# Tuning a minibinder against GL12808, one mutation at a time

The target was GL12808 from Sophophora, possibly a single domain of it: MLFARLAIGFFILELGHARNHYEIVLNSLKCRAVKESAVNEMACVLHRKRTPIIAARLNLSETFQNFEIQSTFDLFKKDNTRMNVASLKMDGCKYLGAMYENNILGKLFRRFKTFTNLPSGCPMLKGKLYEIRNYTFRSDEFPPSAPQAKWQVRTRLLRRAEVYADILLEGELVYNT

The starting binder was a 63-residue design with three helices: KKKLTKKQRKKVIDLLEFVIRIWSGQGGALEVALSDMSKEEAIEMIDNMIEKAIEVVIDLDNN

A model of the two together, with the target as the first chain:
């Protein structure tokens, strides 16, 4: 908790700095439902790579009372060797609830919610179309500089310890000199 | 044990902040994950993130 709050404190201190000298470019966005899972539809679209715009759709064939989210962040060395920088596991129902909490950190991260119709908690309903609509990355949400690197975020959704959906996002930092 | 230049320390901090903002900008995922961890587990995860960020910064600088 303390180190996470210190890292978030550095984020807040950086908000007043000049415009970033790099752009976040998304190279690929891939979503798939696992065969024979309780998913009627899983799709995502990358509308634009520079100043990226993404959309996603999810429709379940069963009501989910619980689910888990697993996410990994990888960076690539210059020789394309993949390095796992961090991995997260979280309760999906708590994640949905946290997007609606009214606190300082919730304000910083709640912009994502405004692009979705995700519920404030479980259950996730059978037959309801869940969407991310034209989500964009704002440049003022990122530090003014960062090492130029390719990166990958893989997010898996699990129910009863079985993966039912897999989301792969790949991107890079591009400096405009 | 790694000795970092002042420039490399800034690059590590900037890289860690970028990783946090990518995840945190997507609905506060890092904060939720941390809320379910013990203090010891959270410290270990943060230490691992720092160690990997250092390795990447050194790799990028050595070319």
């Amino acid at each position: 908790m303390l180190f996470a709050r210190l890292a978030i404190g550095f984020f807040i201190l950086e908000l007043g700095h000049a415009r970033n000298h790099y752009e976040i470019v998304l190279n690929s966005l891939k979503c798939r439902a696992v065969k024979e899972s309780a998913v009627n539809e899983m799709a995502c679209v990358l509308h634009r790579k520079r100043t990226p715009i993404i959309a996603a759709r999810l429709n379940l064939s069963e009501t989910f009372q619980n689910f888990e989210i697993q996410s990994t962040f990888d960076l690539f060395k210059k020789d394309n060797t993949r390095m796992n920088v961090a991995s997260l596991k979280m309760d999906g129902c708590k994640y949905l609830g946290a997007m609606y909490e009214n606190n300082i950190l919730g304000k910083l991260f709640r912009r994502f919610k405004t692009f979705t119709n995700l519920p404030s908690g479980c259950p996730m309903l059978k037959g309801k179309l869940y969407e991310i609509r034209n989500y964009t990355f704002r440049s003022d949400e990122f530090p003014p500089s960062a090492p130029q690197a390719k990166w990958q975020v893989r997010t898996r959704l699990l129910r009863r310890a079985e993966v039912y959906a897999d989301i792969l996002l790949e991107g890079e930092l591009v400096y405009n000199t | 044990k790694k000795k970092l230049t002042k420039k490399q320390r800034k690059k590590v901090i900037d890289l860690l902040e970028f990783v946090i903002r990518i995840w945190s900008g997507q609905g506060g995922a890092l904060e939720v994950a941390l809320s379910d961890m013990s203090k010891e587990e959270a410290i270990e995860m943060i230490d691992n993130m720092i160690e990997k960020a250092i390795e990447v910064v050194i790799d990028l600088d050595n070319n």

The site combined a hydrophobic stretch of target strands, including Phe73, Leu75 and Leu88, with neighboring loops and helices. Binder helix 1 lay against aromatic target residues such as Phe73, Phe142 and Trp151. A short loop led into helix 2, which covered target Leu88, Met90 and Lys94, while helix 3 ran past target Val85, Met83 and Lys77.

All structures and effects on binding described here were computed, not measured in a laboratory. Each trial made one mutation in the reference, meaning the best design up to that point.

## Trial 1: Asp36Trp

With Asp36Trp, the binder was predicted to hold the target less firmly. The helix 2 aspartate had formed a salt bridge with target Lys94. Tryptophan instead lay against target Met90, Asp91 and Lys94, and the binder shifted. The added surface apparently did not make up for the lost charge pair, so Asp36 stayed.

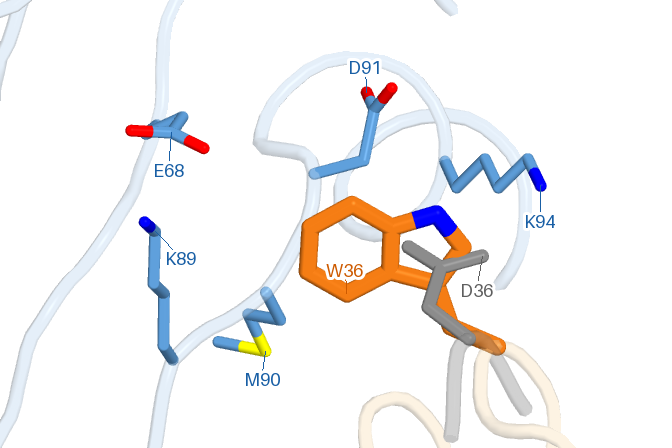
Asp36Trp, with the old side chain in gray, the new one in orange, and target residues including Met90, Asp91 and Lys94 in blue. Only one of the repeated predictions is pictured each time, with dashes for its possible hydrogen bonds; the text goes by what most predictions agree on, which may be fewer bonds.

## Trial 2: Lys52Phe

Lys52Phe likely made a poorer binder than the reference, by the model's estimate. On helix 3, phenylalanine kept the lysine's contact with target Val85 and added Asn84, but the binder moved and its Leu30 left target Leu88. A rigid ring may fit here less well than a flexible, charged chain. Lys52 was retained.

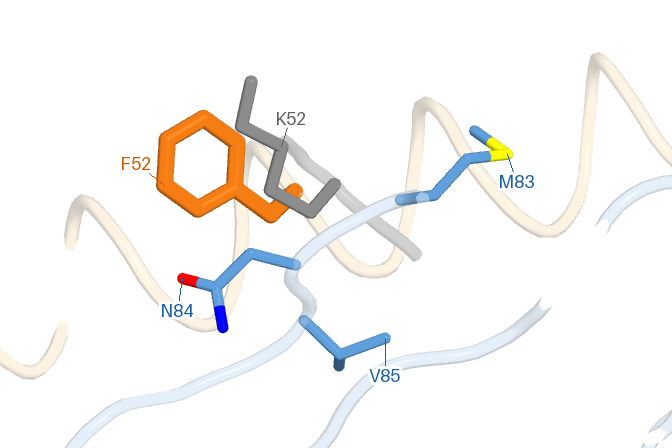
Lys52Phe beside target Met83, Asn84 and Val85.

## Trial 3: Trp23Phe

Per the model, Trp23Phe probably enhanced recognition of the target. On helix 1, phenylalanine gave up the tryptophan's hydrogen bond to target Ser71 and its contact with Ser87, yet still met Ser71, Thr72, Phe73, Ala86 and Leu88. Tryptophan may have been too bulky to sit comfortably on these strands. This variant became the reference.

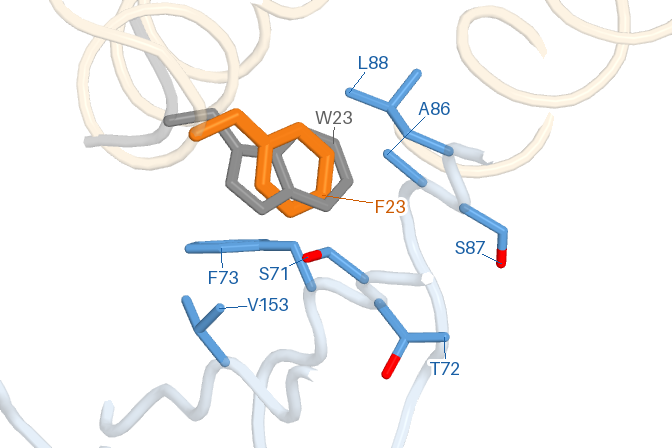
Trp23Phe against target Ser71, Phe73, Ala86 and Leu88.

## Trial 4: Phe23Thr

With Phe23Thr, the binder was expected to hold the target about as firmly. Threonine kept only target Phe73 from the ring's contacts and added Val153, while binder Ile22 gained target Phe137 and Val153. An aromatic ring therefore seemed optional here, although the reference kept Phe23.

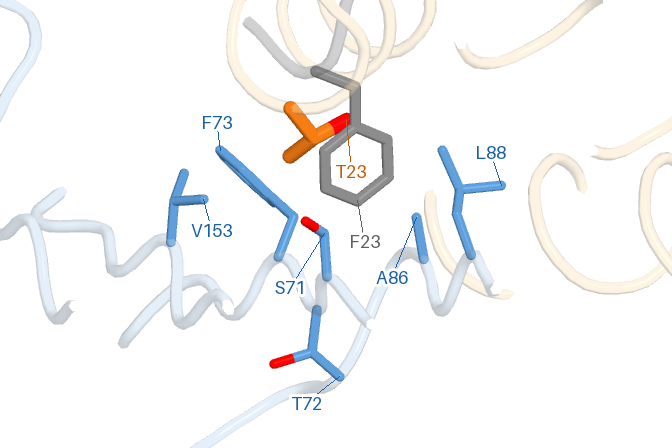
Phe23Thr near target Phe73, Leu88 and Val153.

## Trial 5: Ile22Met

Ile22Met gave a binder computed to be on par with the reference. The helix 1 isoleucine touched target Phe73, Phe142 and Trp151, and methionine extended this to Phe137. Its greater flexibility may have offset the extra reach. The mutation was not kept.

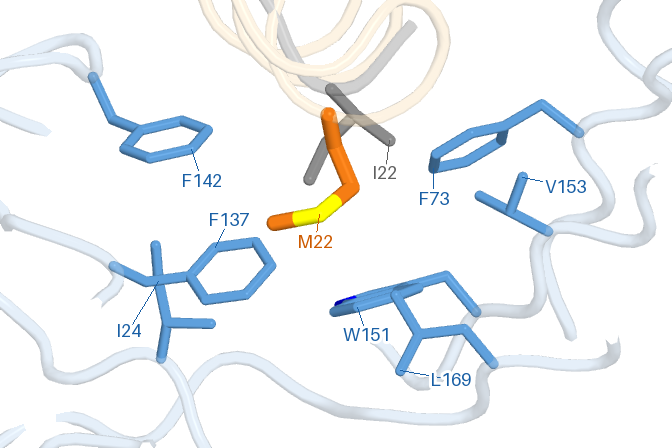
Ile22Met among target Phe73, Phe137, Phe142 and Trp151.

## Trial 6: Ile22Phe

According to the model, Ile22Phe probably improved recognition. The ring kept the isoleucine's partners and also reached target Phe137, Val153 and Leu169. Elsewhere, binder Gln26 and Ser35 gained hydrogen bonds to target Tyr135 and Lys94, respectively. A broad, rigid ring plausibly filled this aromatic pocket better than either aliphatic chain. Phe22 joined Phe23 in the reference.

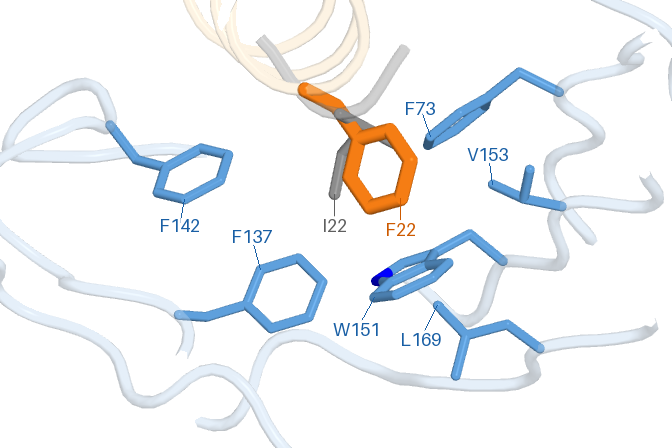
Ile22Phe among target Phe73, Phe137, Phe142, Trp151, Val153 and Leu169.

## Trial 7: Glu55Ser

With Glu55Ser, the predicted hold on the target was essentially unchanged. The helix 3 glutamate had formed a salt bridge with target Lys77 and rested against Met83, whereas serine hardly reached either. That charge pair apparently contributed little, as is common at protein surfaces. Glu55 remained.

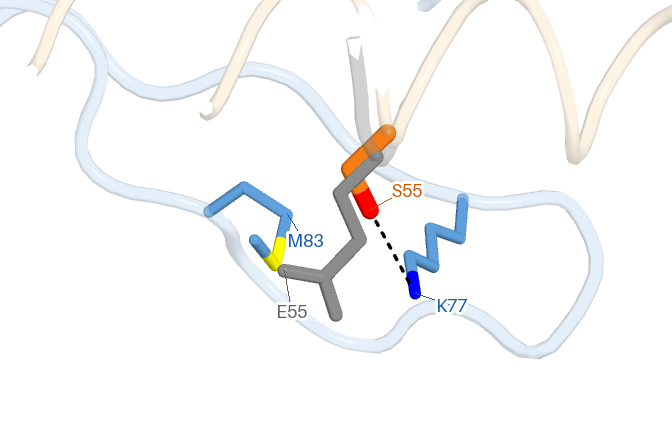
Glu55Ser beside target Lys77 and Met83.

## Trial 8: Gln26Phe

Gln26Phe gave a binder predicted to be poorer than the reference. This loop glutamine had hydrogen-bonded to target Tyr135 and, through its backbone, to Tyr95. Phenylalanine traded both bonds for contacts with target Ile54, Phe112, Phe137 and Leu169. The loss of the loop's polar anchoring may have outweighed the new hydrophobic contact, and Gln26 stayed.

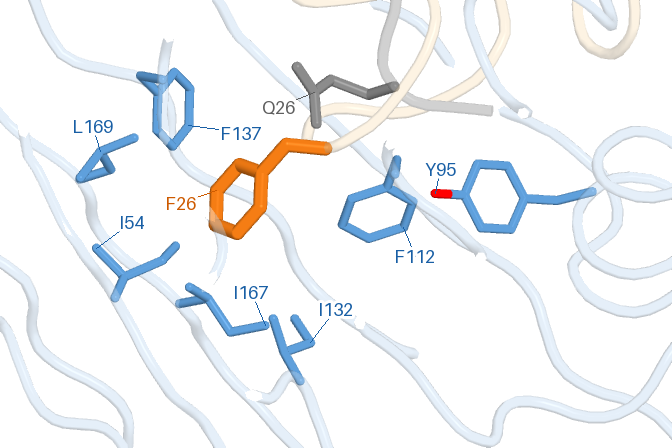
Gln26Phe with target Ile54, Tyr95, Phe112, Phe137 and Leu169.

## Trial 9: Gly27Lys

Per the model, Gly27Lys probably impaired recognition severely. The loop glycine had only skimmed target Tyr95, Met99, Phe109 and Phe112, and lysine merely grazed Leu105. Binder Gln26 and Ser35 lost their hydrogen bonds to target Tyr135 and Lys94. Glycine may allow a turn or close approach that a long side chain prevents. The mutation was dropped.

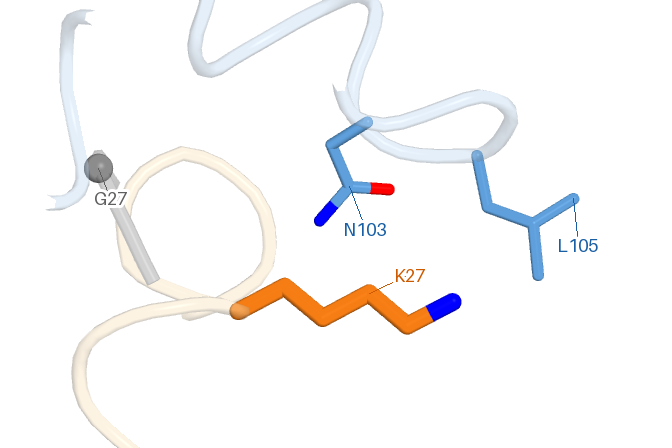
Gly27Lys near target Asn103 and Leu105, with the old binder laid onto the new pose.

## Trial 10: Leu30Asp

With Leu30Asp, the modelled binder held the target about as firmly. The helix 2 leucine had leaned on target Leu88, which aspartate scarcely touched, and binder Phe22 lost contact with target Phe142. Tolerance of so different a residue suggested a peripheral position. The reference kept Leu30.

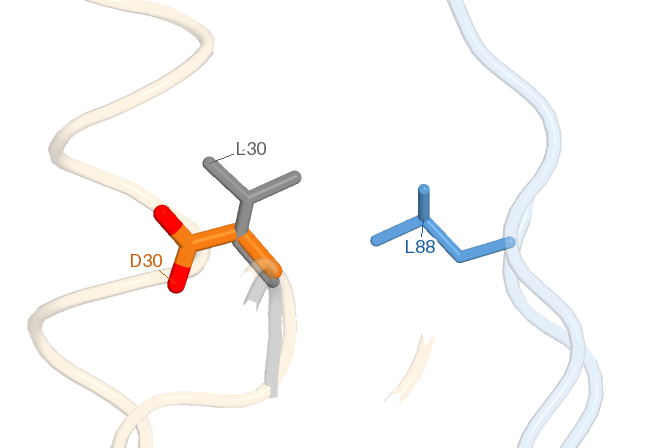
Leu30Asp beside target Leu88.

## Trial 11: Gly27Leu

Gly27Leu was predicted to make a far poorer binder than the reference. In place of glycine's light contacts, leucine made a backbone hydrogen bond to target Tyr95. However, binder Gln26 took new partners, and binder Phe22 lost target Leu169. Since charged and hydrophobic replacements both fared badly, size or backbone geometry was the likelier cause. Gly27 stayed.

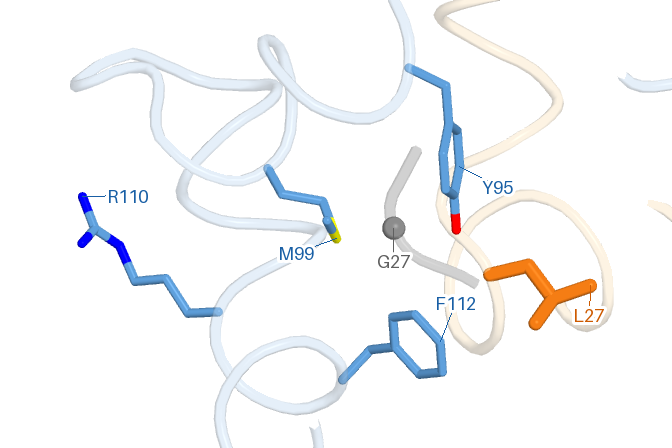
Gly27Leu near target Tyr95, Met99, Arg110 and Phe112.

## Trial 12: Gln26Met

The model suggested that Gln26Met left recognition intact. Methionine lost the hydrogen bond to target Tyr135 but lay against that residue and Phe112. Unlike phenylalanine, it preserved the backbone bond to target Tyr95, so a flexible chain compatible with that bond may matter more than a polar tip. Gln26 was retained.

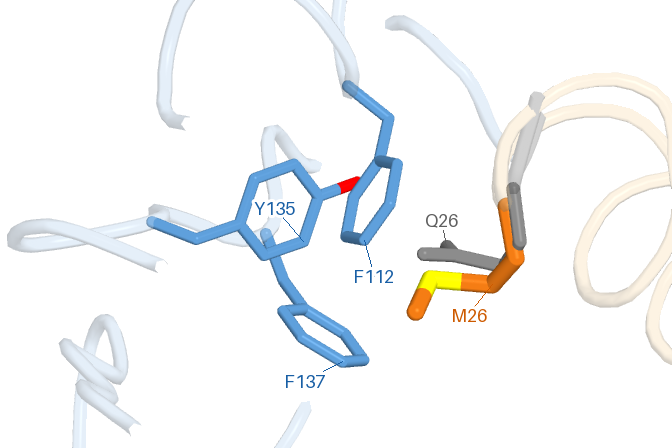
Gln26Met with target Phe112, Tyr135 and Phe137.

## Trial 13: Ala33Leu

With Ala33Leu, the binder was predicted to hold the target far less firmly. Both side chains touched target Leu88 from helix 2. With leucine, though, binder Leu30 lost that same partner, binder Gln26 lost its bond to target Tyr135, and helix 1 contacts rearranged. The extra bulk may have disturbed a close fit. Ala33 stayed.

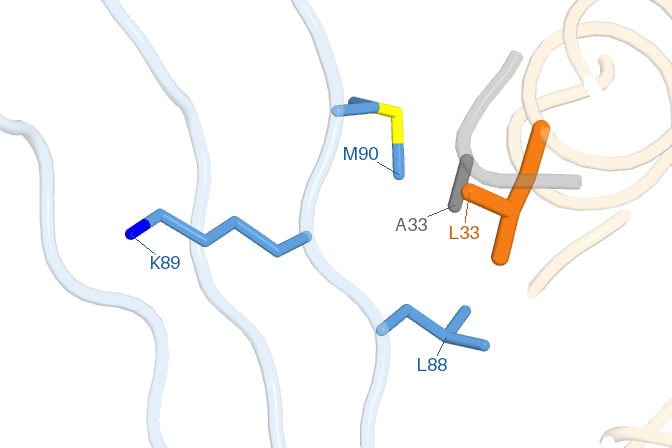
Ala33Leu against target Leu88, Lys89 and Met90.

## Trial 14: Val56Phe

Val56Phe likely made a better binder than the reference, according to the prediction. On helix 3, phenylalanine kept the valine's contacts with target Leu75 and Met83 and extended to Ala149. Fuller coverage of this hydrophobic patch apparently outweighed the contacts that binder Phe18 and Leu60 lost with target Trp151 and Lys78. Phe56 was carried forward.

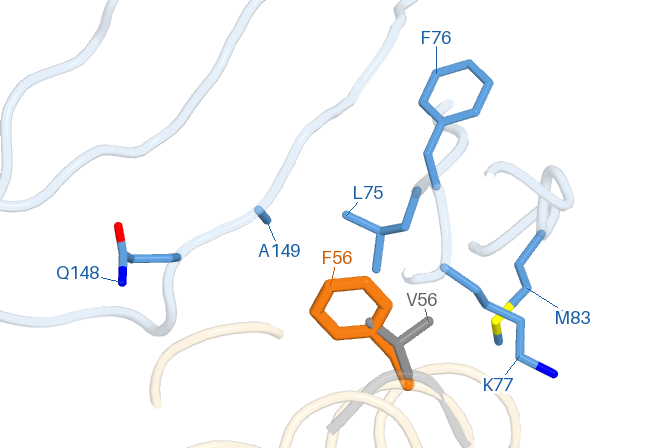
Val56Phe beside target Leu75, Met83 and Ala149.

## Trial 15: Lys52Arg

Per the model, Lys52Arg probably left recognition unchanged. Arginine lay along target Met83 and Val85 just as lysine had. Together with the phenylalanine result, this suggested that a long, flexible, positively charged chain suited the position. Lys52 remained.

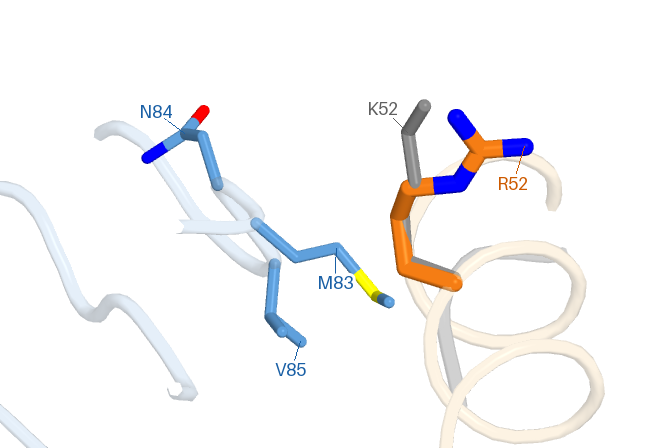
Lys52Arg alongside target Met83, Asn84 and Val85.

## Trial 16: Gly25Ala

With Gly25Ala, the binder was computed to hold the target more firmly. At the end of helix 1, glycine had brushed target Tyr135, and alanine added only faint contact with Phe112 and Glu141. These contacts did not explain the gain, though alanine's stronger preference for a helix might. Ala25 entered the reference.

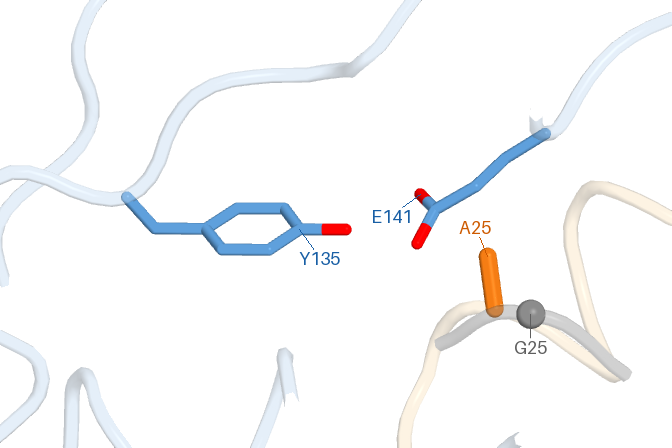
Gly25Ala near target Tyr135 and Glu141.

## Trial 17: Glu55Val

Glu55Val gave a binder expected to match the reference. Valine kept the contact with target Met83 but lost the salt bridge to Lys77, while binder Lys52 gained a hydrogen bond to the backbone of target Asn84. The charge again seemed dispensable, but with no gain, Glu55 stayed.

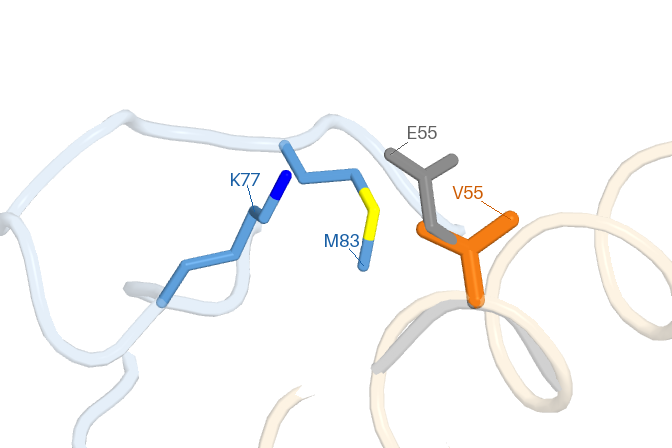
Glu55Val next to target Lys77 and Met83.

## Trial 18: Phe23Met

In the model, Phe23Met probably preserved recognition. Methionine kept target Leu88, gave up Ser71 and Phe73, and picked up Ala86. As with threonine, the position seemed to accept varied side chains smaller than tryptophan. The reference kept Phe23.

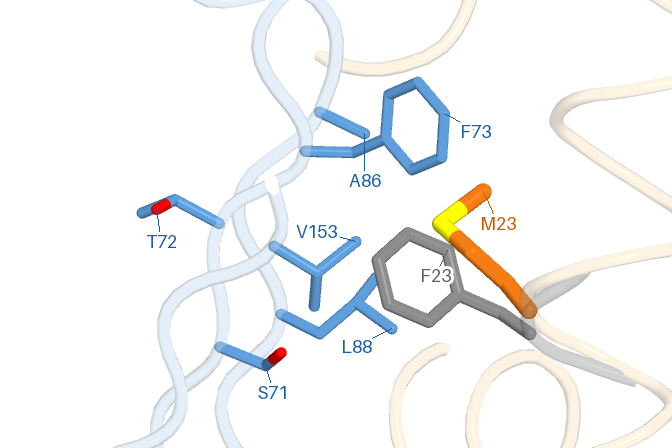
Phe23Met with target Ser71, Phe73, Ala86 and Leu88.

## The combination of Ile22Phe, Trp23Phe, Gly25Ala and Val56Phe

The best design overall carried these four mutations. It was predicted to bind far better than the starting design, and its interface was modelled with confidence.

Its sequence was: KKKLTKKQRKKVIDLLEFVIRFFSAQGGALEVALSDMSKEEAIEMIDNMIEKAIEFVIDLDNN

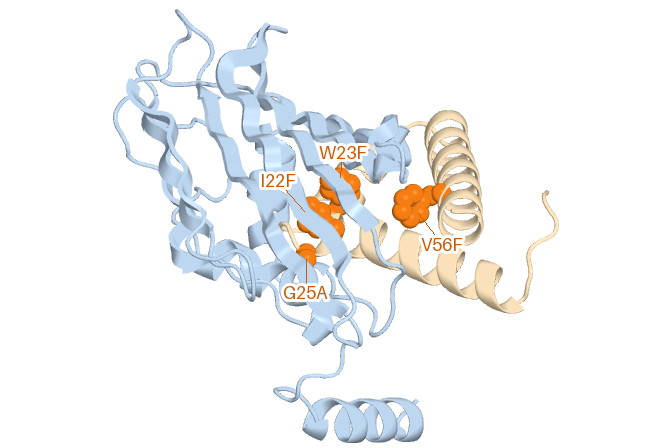
The whole final complex, with the target in pale blue, the binder in pale orange, and the side chains that differ from the start as orange spheres.

## What this target wants from a binder

The predictions favored a hydrophobic interface with phenylalanine at binder position 22, in the pocket around target Phe73, Phe137 and Trp151, and at position 56, over target Leu75, Met83 and Ala149. Binder Leu15 and Phe18 also sat in this interface, though neither was varied. Position 23 did better with phenylalanine than tryptophan, and threonine or methionine served about as well as phenylalanine.

Around the binder's loop and helix 2, the predictions favored alanine over glycine at 25, flexible glutamine or methionine at 26, glycine at 27 and alanine at 33. They also favored aspartate at 36, facing target Lys94, and lysine or arginine at 52. Binder positions 30 and 55 tolerated the replacements tried.

The changes to avoid most, by these predictions, were long side chains at binder position 27 and added bulk at 33, followed by aromatic rings at 26, 36 and 52. Extra size seemed to help only where the target had room for it.